User: The target is an archaeal flavodoxin family protein.

Target sequence: MKILALMASPRKGGNTDLLINEILGGAAGHQHEKLGLYDLDISPCTDCRDCRTGACSIDDDMLDLYPKIESADVIIFGTPLYWYGPSGPMKLFMDRLLPYSETEKLKKKRALLVIPSAEGPEACEAVVKMFQLSLDYLGMDIANILLPKAYEKGEISNDPKTLEQAREIGASL

Starting minibinder: MTAEELLEKYKEEISKQFKVSIETVESIFKQFFKIISDEETIEIIKEVKEGKLDFTKLLIKLNLKQ

All structures and binding changes here are computational predictions, not observations.

What does Q31E+F55Y do to the binder?

Model: Predicted affinity is probably lower, so the starting design remains the incumbent. Q31 rests against the target's N144, while E31 finds no steady partner. Y55 hydrogen-bonds to the target's I142 backbone, but gives up the packing of F55 against Q132 and I142.

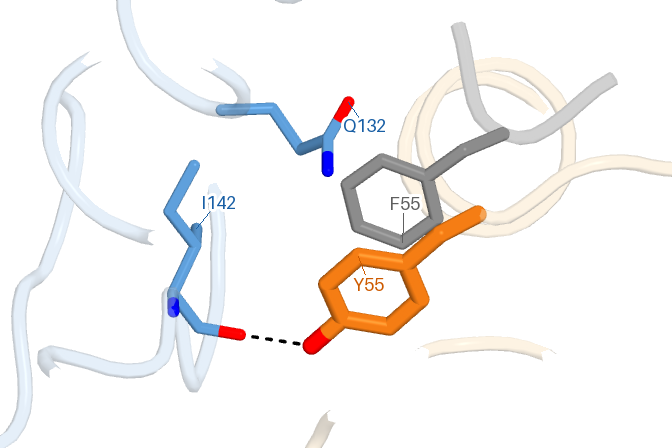
F55Y near target Q132 and I142, with the old side chain gray, the new one orange and target residues blue. Here and below, any dashes link polar atoms that lie close in one sampled model; the description keeps to bonds found in a majority of the models.

User: What about S27K+F55H?

Model: Predicted affinity is much lower, and the binder has no reliable placement. S27 originally sits against the target's A143. A long lysine may crowd that spot, or polar histidine may be a poor substitute for F55 beside the target's I142.

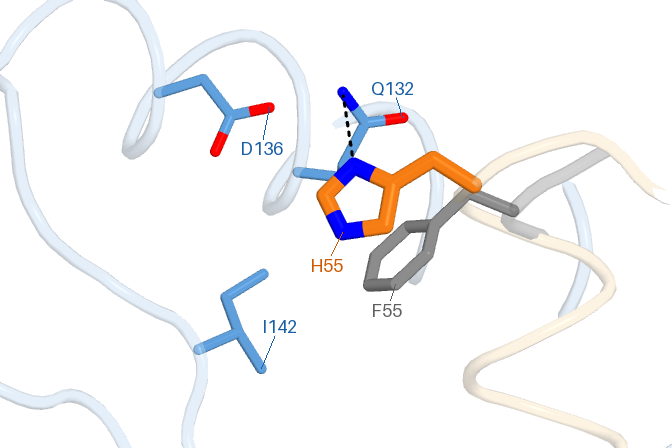
F55H with target Q132, D136 and I142.

User: And K19L+I28E?

Model: This also gives far lower predicted affinity, with no dependable binding geometry. In the incumbent, K19 only grazes the target's Q132 and D136, and I28 its I142 and A143. Such marginal contacts don't explain the loss, though a charge replacing isoleucine could disturb the binder's own packing.

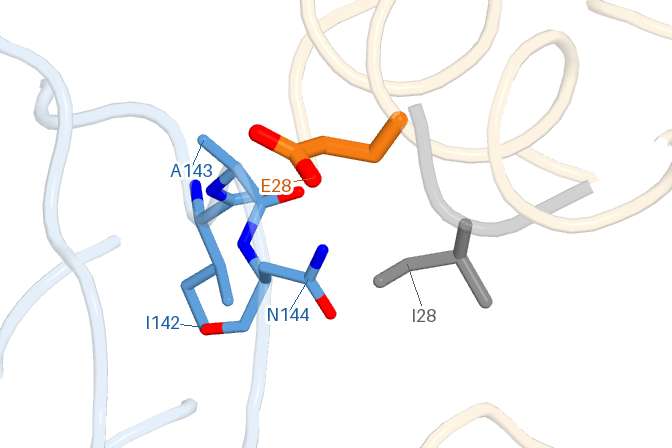
I28E overlaid on the earlier design's pose, near target I142, A143 and N144.

User: How does Q31K+Q66E fare?

Model: Its predicted affinity is lower. K31 scarcely reaches the target's N144, where Q31 packs. E66 keeps its backbone hydrogen bond to the target's K161 and now hydrogen-bonds to Q165. Elsewhere, binder T56 and L59 lose packing against target E125 and V128, respectively, which may outweigh a new salt bridge from binder D54 to target K129.

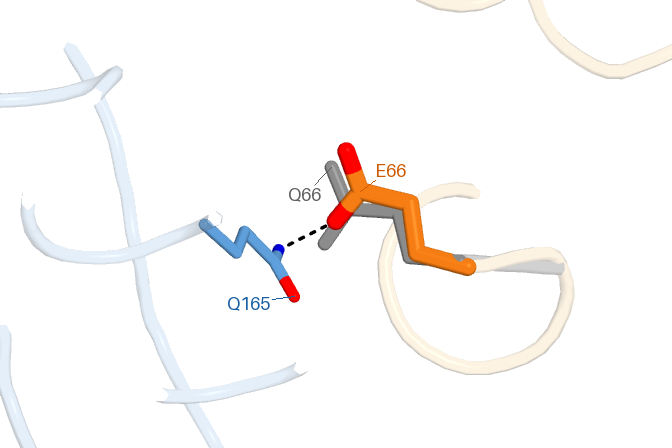
Q66E beside target Q165.

User: What happens with F55L+I60V?

Model: Predicted affinity is much lower, and the complex has no trustworthy arrangement. F55 normally covers the target's Q132 and I142, and I60 its P121, E122 and E125. Both replacements are smaller, so they may leave the interface underfilled.

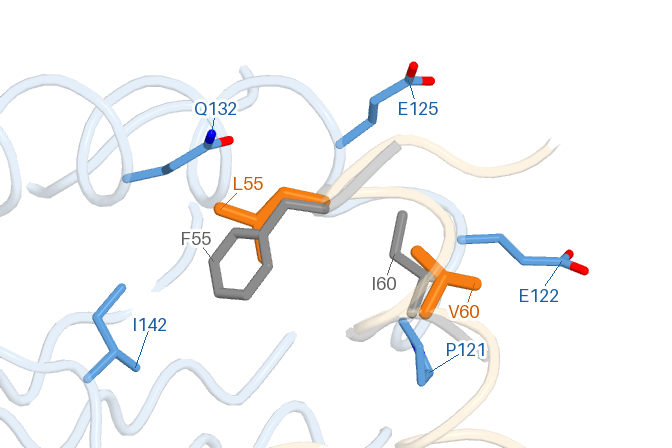
F55L+I60V overlaid on the earlier design's pose, with target P121, E122, E125, Q132 and I142.

User: And F55M alone?

Model: Predicted affinity is lower, again without a reliable placement. Methionine is hydrophobic but flexible, so the result suggests that the surface around the target's Q132 and I142 prefers phenylalanine's flat, nonpolar ring.

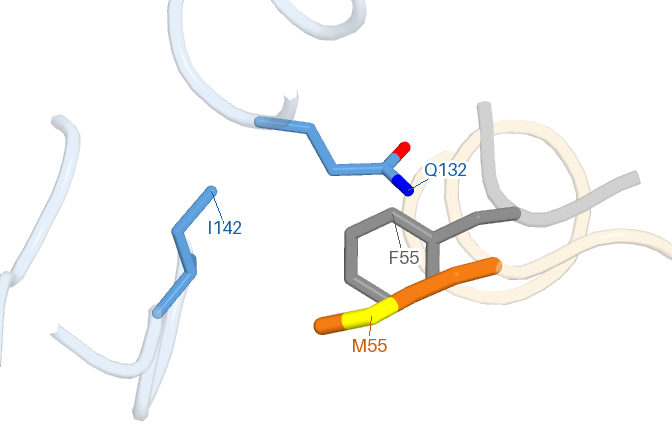
F55M next to target Q132 and I142.

User: What does F18D+Q31N do?

Model: Predicted affinity is much higher, making this the incumbent. D18 retains the backbone hydrogen bond that F18 makes to the target's Q132, while the shorter N31 only brushes A143 and N144. Other contacts shift: binder T56 gains a backbone hydrogen bond to Q132 as F55 leaves it, I60 meets target V128, and N63 meets target L146. The binder may be seated better, but neither mutation can be credited alone.

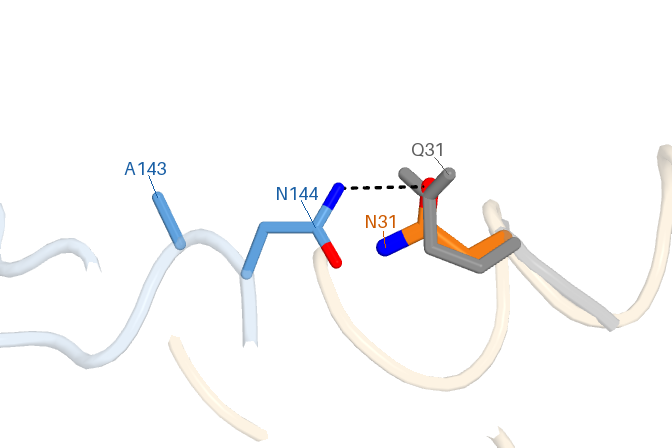
Q31N near target A143 and N144.

User: What about K19G on that background?

Model: It gives lower predicted affinity. K19 lightly touches the target's Q132 and D136, whereas glycine keeps only faint contact with D136. The neighboring binder residue D18 loses its hydrogen bond to Q132, perhaps because glycine loosens the loop.

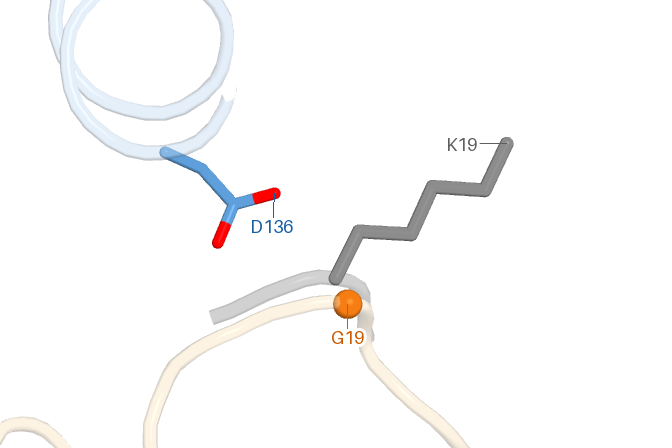
K19G near target D136.

User: How about T24S+S27N?

Model: Predicted affinity is higher, and this becomes the incumbent. Like threonine, S24 packs against the target's I142 and hydrogen-bonds to its backbone. N27 keeps serine's contact with target A143 and also bonds to the I142 backbone, plausibly because its amide reaches farther. Meanwhile, binder F55 returns to target Q132, and Q66 bonds to target K161 again.

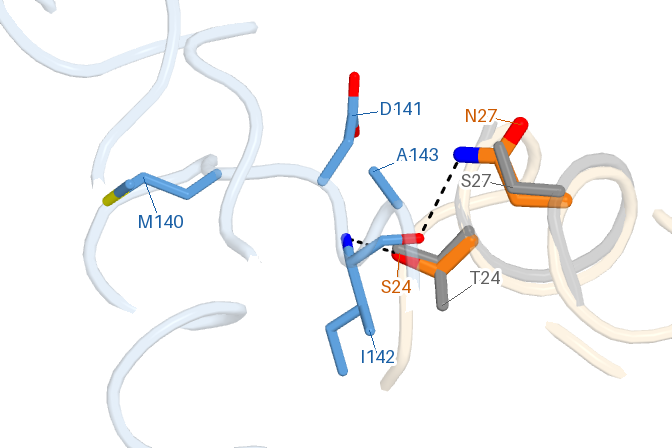
T24S+S27N alongside target M140, D141, I142 and A143.

User: What comes of S24K+L64F?

Model: Predicted affinity is far lower, with no convincing placement. Lysine removes the short hydroxyl that bonds to the target's I142 backbone, and phenylalanine adds bulk where L64 meets target P121 and E122. Either could be responsible.

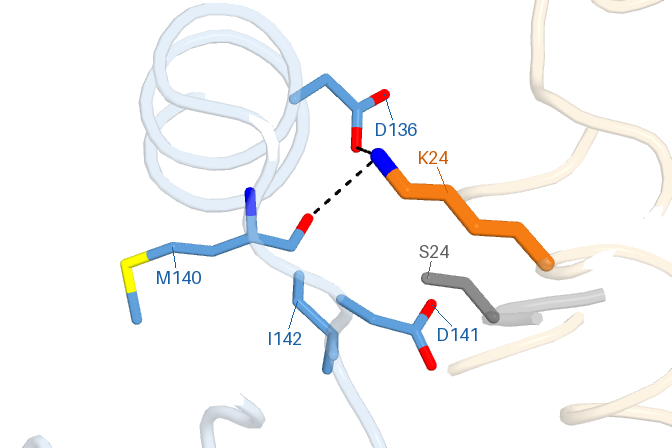
S24K with target D136, M140, D141 and I142.

User: And N63F?

Model: The result is much lower predicted affinity. N63 hydrogen-bonds to the target backbone at I145 and L147. The ring spreads across target P121, I145, L146, L147, P148 and Q165, but cannot make those bonds. Broader packing apparently fails to compensate, and binder L59, L64 and Q66 lose contacts too.

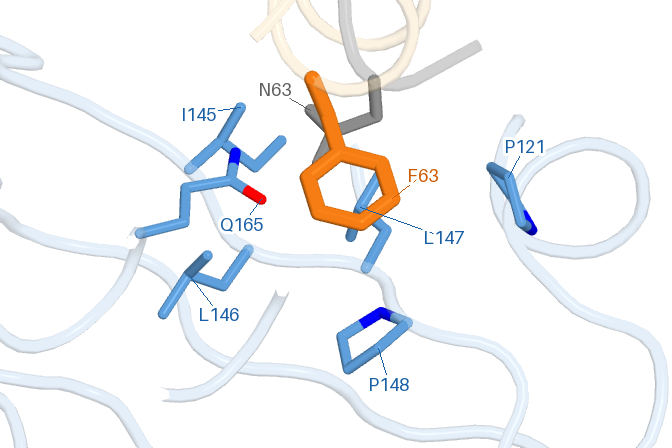
N63F among target P121, I145, L146, L147, P148 and Q165.

User: What does L59M change?

Model: Predicted affinity is higher, so M59 joins the incumbent. Leucine touches the target's V128 and I145, and methionine keeps both while extending to Q132 and I142. Its longer, flexible side chain seems to fill this largely hydrophobic patch more completely.

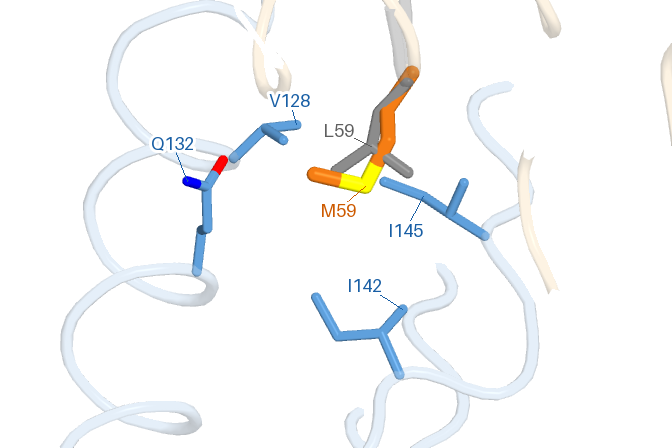
L59M amid target V128, Q132, I142 and I145.

User: What if S24T+N31Q restores those starting residues?

Model: Predicted affinity is about the same, and the incumbent stays. T24 bonds to and packs against the target's I142 as serine does, and either amide at binder position 31 only skims target N144. This hints that the earlier gains owe more to F18D and S27N, though neither appears alone.

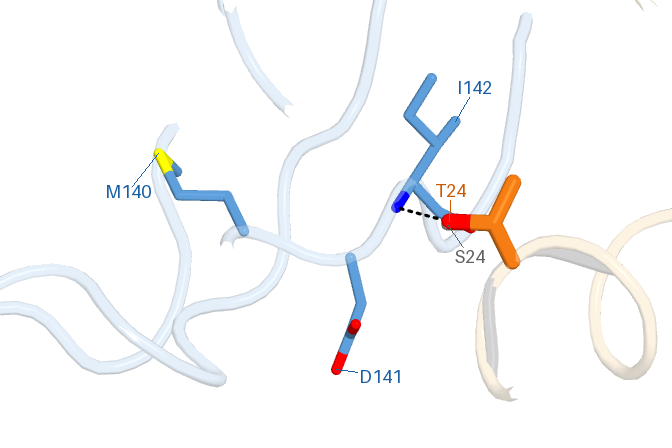
S24T beside target M140, D141 and I142.

User: How does E23Q+Q66L do?

Model: Predicted affinity is essentially unchanged, so neither mutation is kept. Q23 rests on the target's D141 as E23 does. L66 still packs against target Q165, and its bond to K161 uses the binder's backbone, which needs no particular side chain.

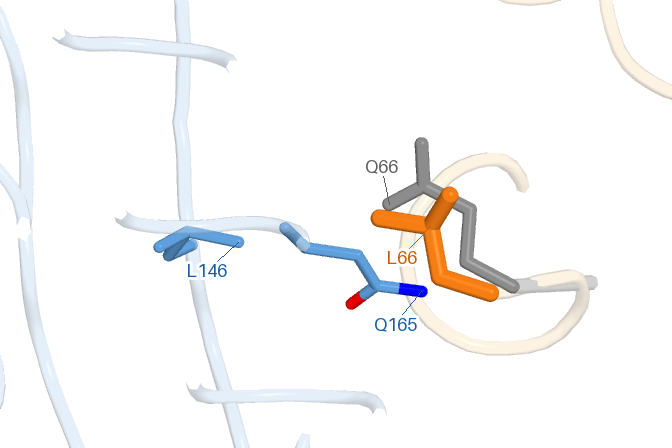
Q66L near target L146 and Q165.

User: And L64V?

Model: Predicted affinity holds about level, and the incumbent keeps L64. Valine contacts the target's P121 and E122 just as leucine does, so a smaller hydrophobic residue appears sufficient.

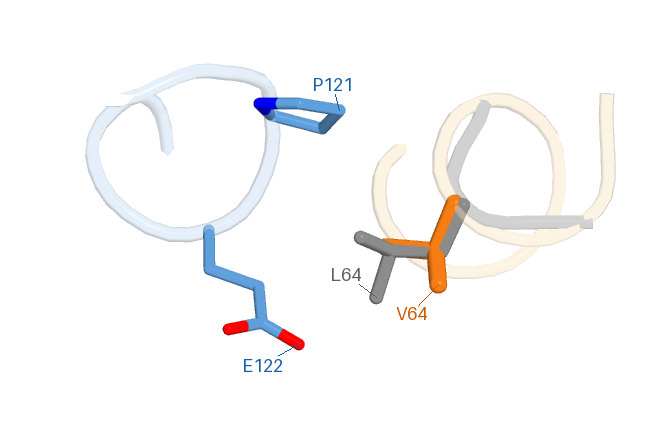
L64V against target P121 and E122.

User: What about D18N+N63S?

Model: Predicted affinity is lower. N18 preserves the backbone bond to the target's Q132. S63 still touches target P121 and L147, but loses asparagine's hydrogen bonds to the I145 and L147 backbone. That is the likelier cause, consistent with N63F.

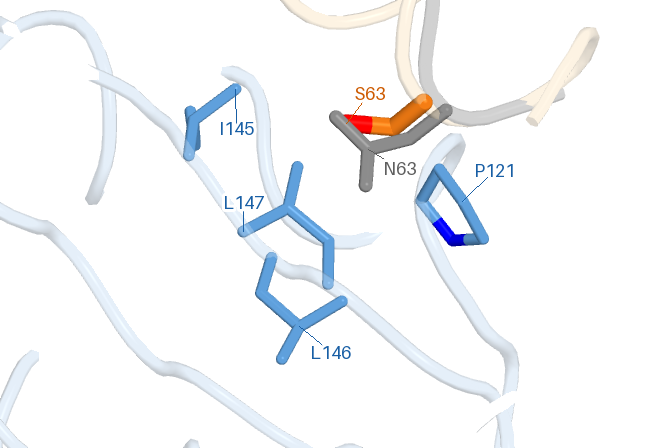
N63S with target P121, I145, L146 and L147.

User: How does K19G+L64M turn out?

Model: This design has lower predicted affinity. In the incumbent, K19 packs against the target's L133, while glycine merely grazes Q132 and D136. M64 keeps leucine's contacts with target P121 and E122, so suspicion falls on glycine, given the earlier K19G result.

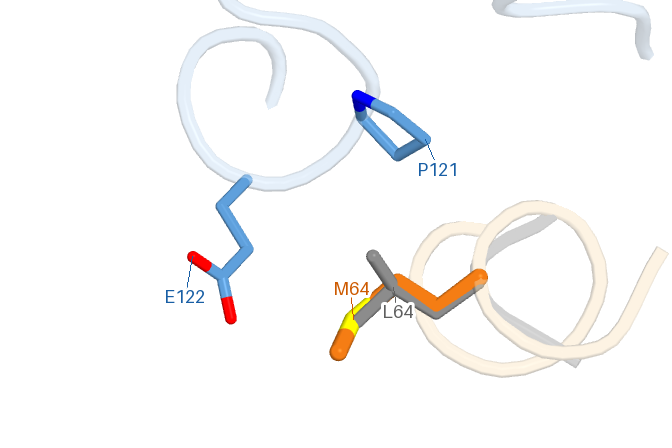
L64M next to target P121 and E122.

User: And V20S+E23A?

Model: Predicted affinity is lower. S20 trades valine's packing against the target's Q132 for a hydrogen bond, and A23 still touches target D141 with a smaller side chain. An exposed hydrogen bond may not repay the lost packing, but the mutations' effects can't be separated.

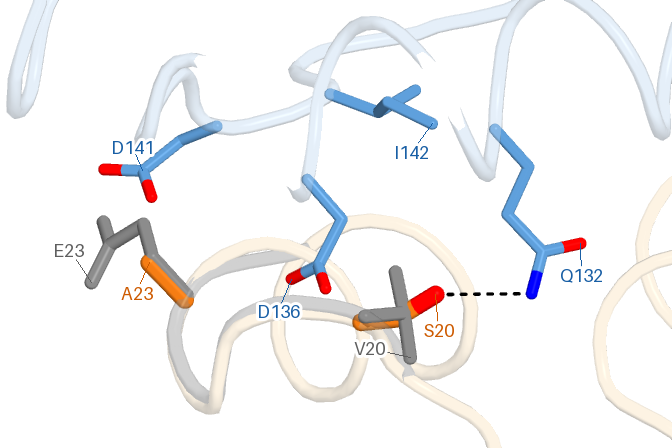
V20S+E23A with target Q132, D136, D141 and I142.

User: Which design is best overall, and what does this target want?

Model: The best carries F18D+T24S+S27N+Q31N+L59M, with much higher predicted affinity than the start and a confidently modelled interface.

Final sequence: MTAEELLEKYKEEISKQDKVSIESVENIFKNFFKIISDEETIEIIKEVKEGKLDFTKLMIKLNLKQ

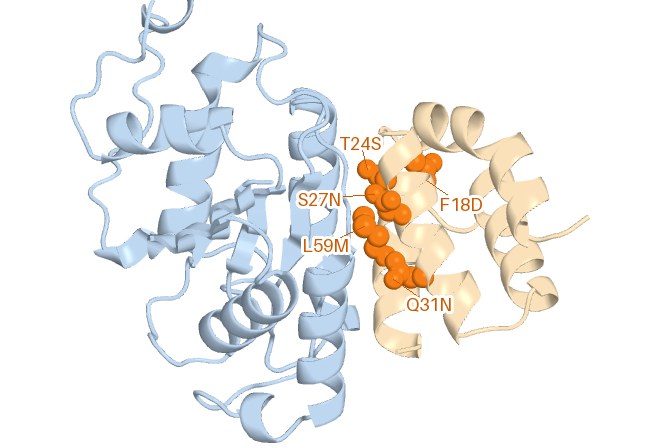
The whole final complex, with the target pale blue, the binder pale orange and side chains that differ from the start as orange spheres.

The predictions favor a binder that combines hydrogen bonds to the target's backbone with fitted hydrophobic packing. On the polar side, that means serine or threonine at binder position 24 and asparagine at 27, both bonding to target I142, plus N63 bonding to target I145 and L147.

For packing, they favor F55 against target Q132, M59 across target V128, Q132, I142 and I145, and I60 beside target P121. Leucine or valine serves at binder position 64. The binder's D18, K19 and V20 are worth keeping near target Q132 and L133, while position 23 tolerates glutamine and 66 tolerates leucine.

The predictions argue against glycine at binder position 19, replacing F55, and giving up N63's hydrogen bonds for more contact area. Lysine at 24 or 27 and glutamate at 28 also look risky, although each appears only alongside another mutation.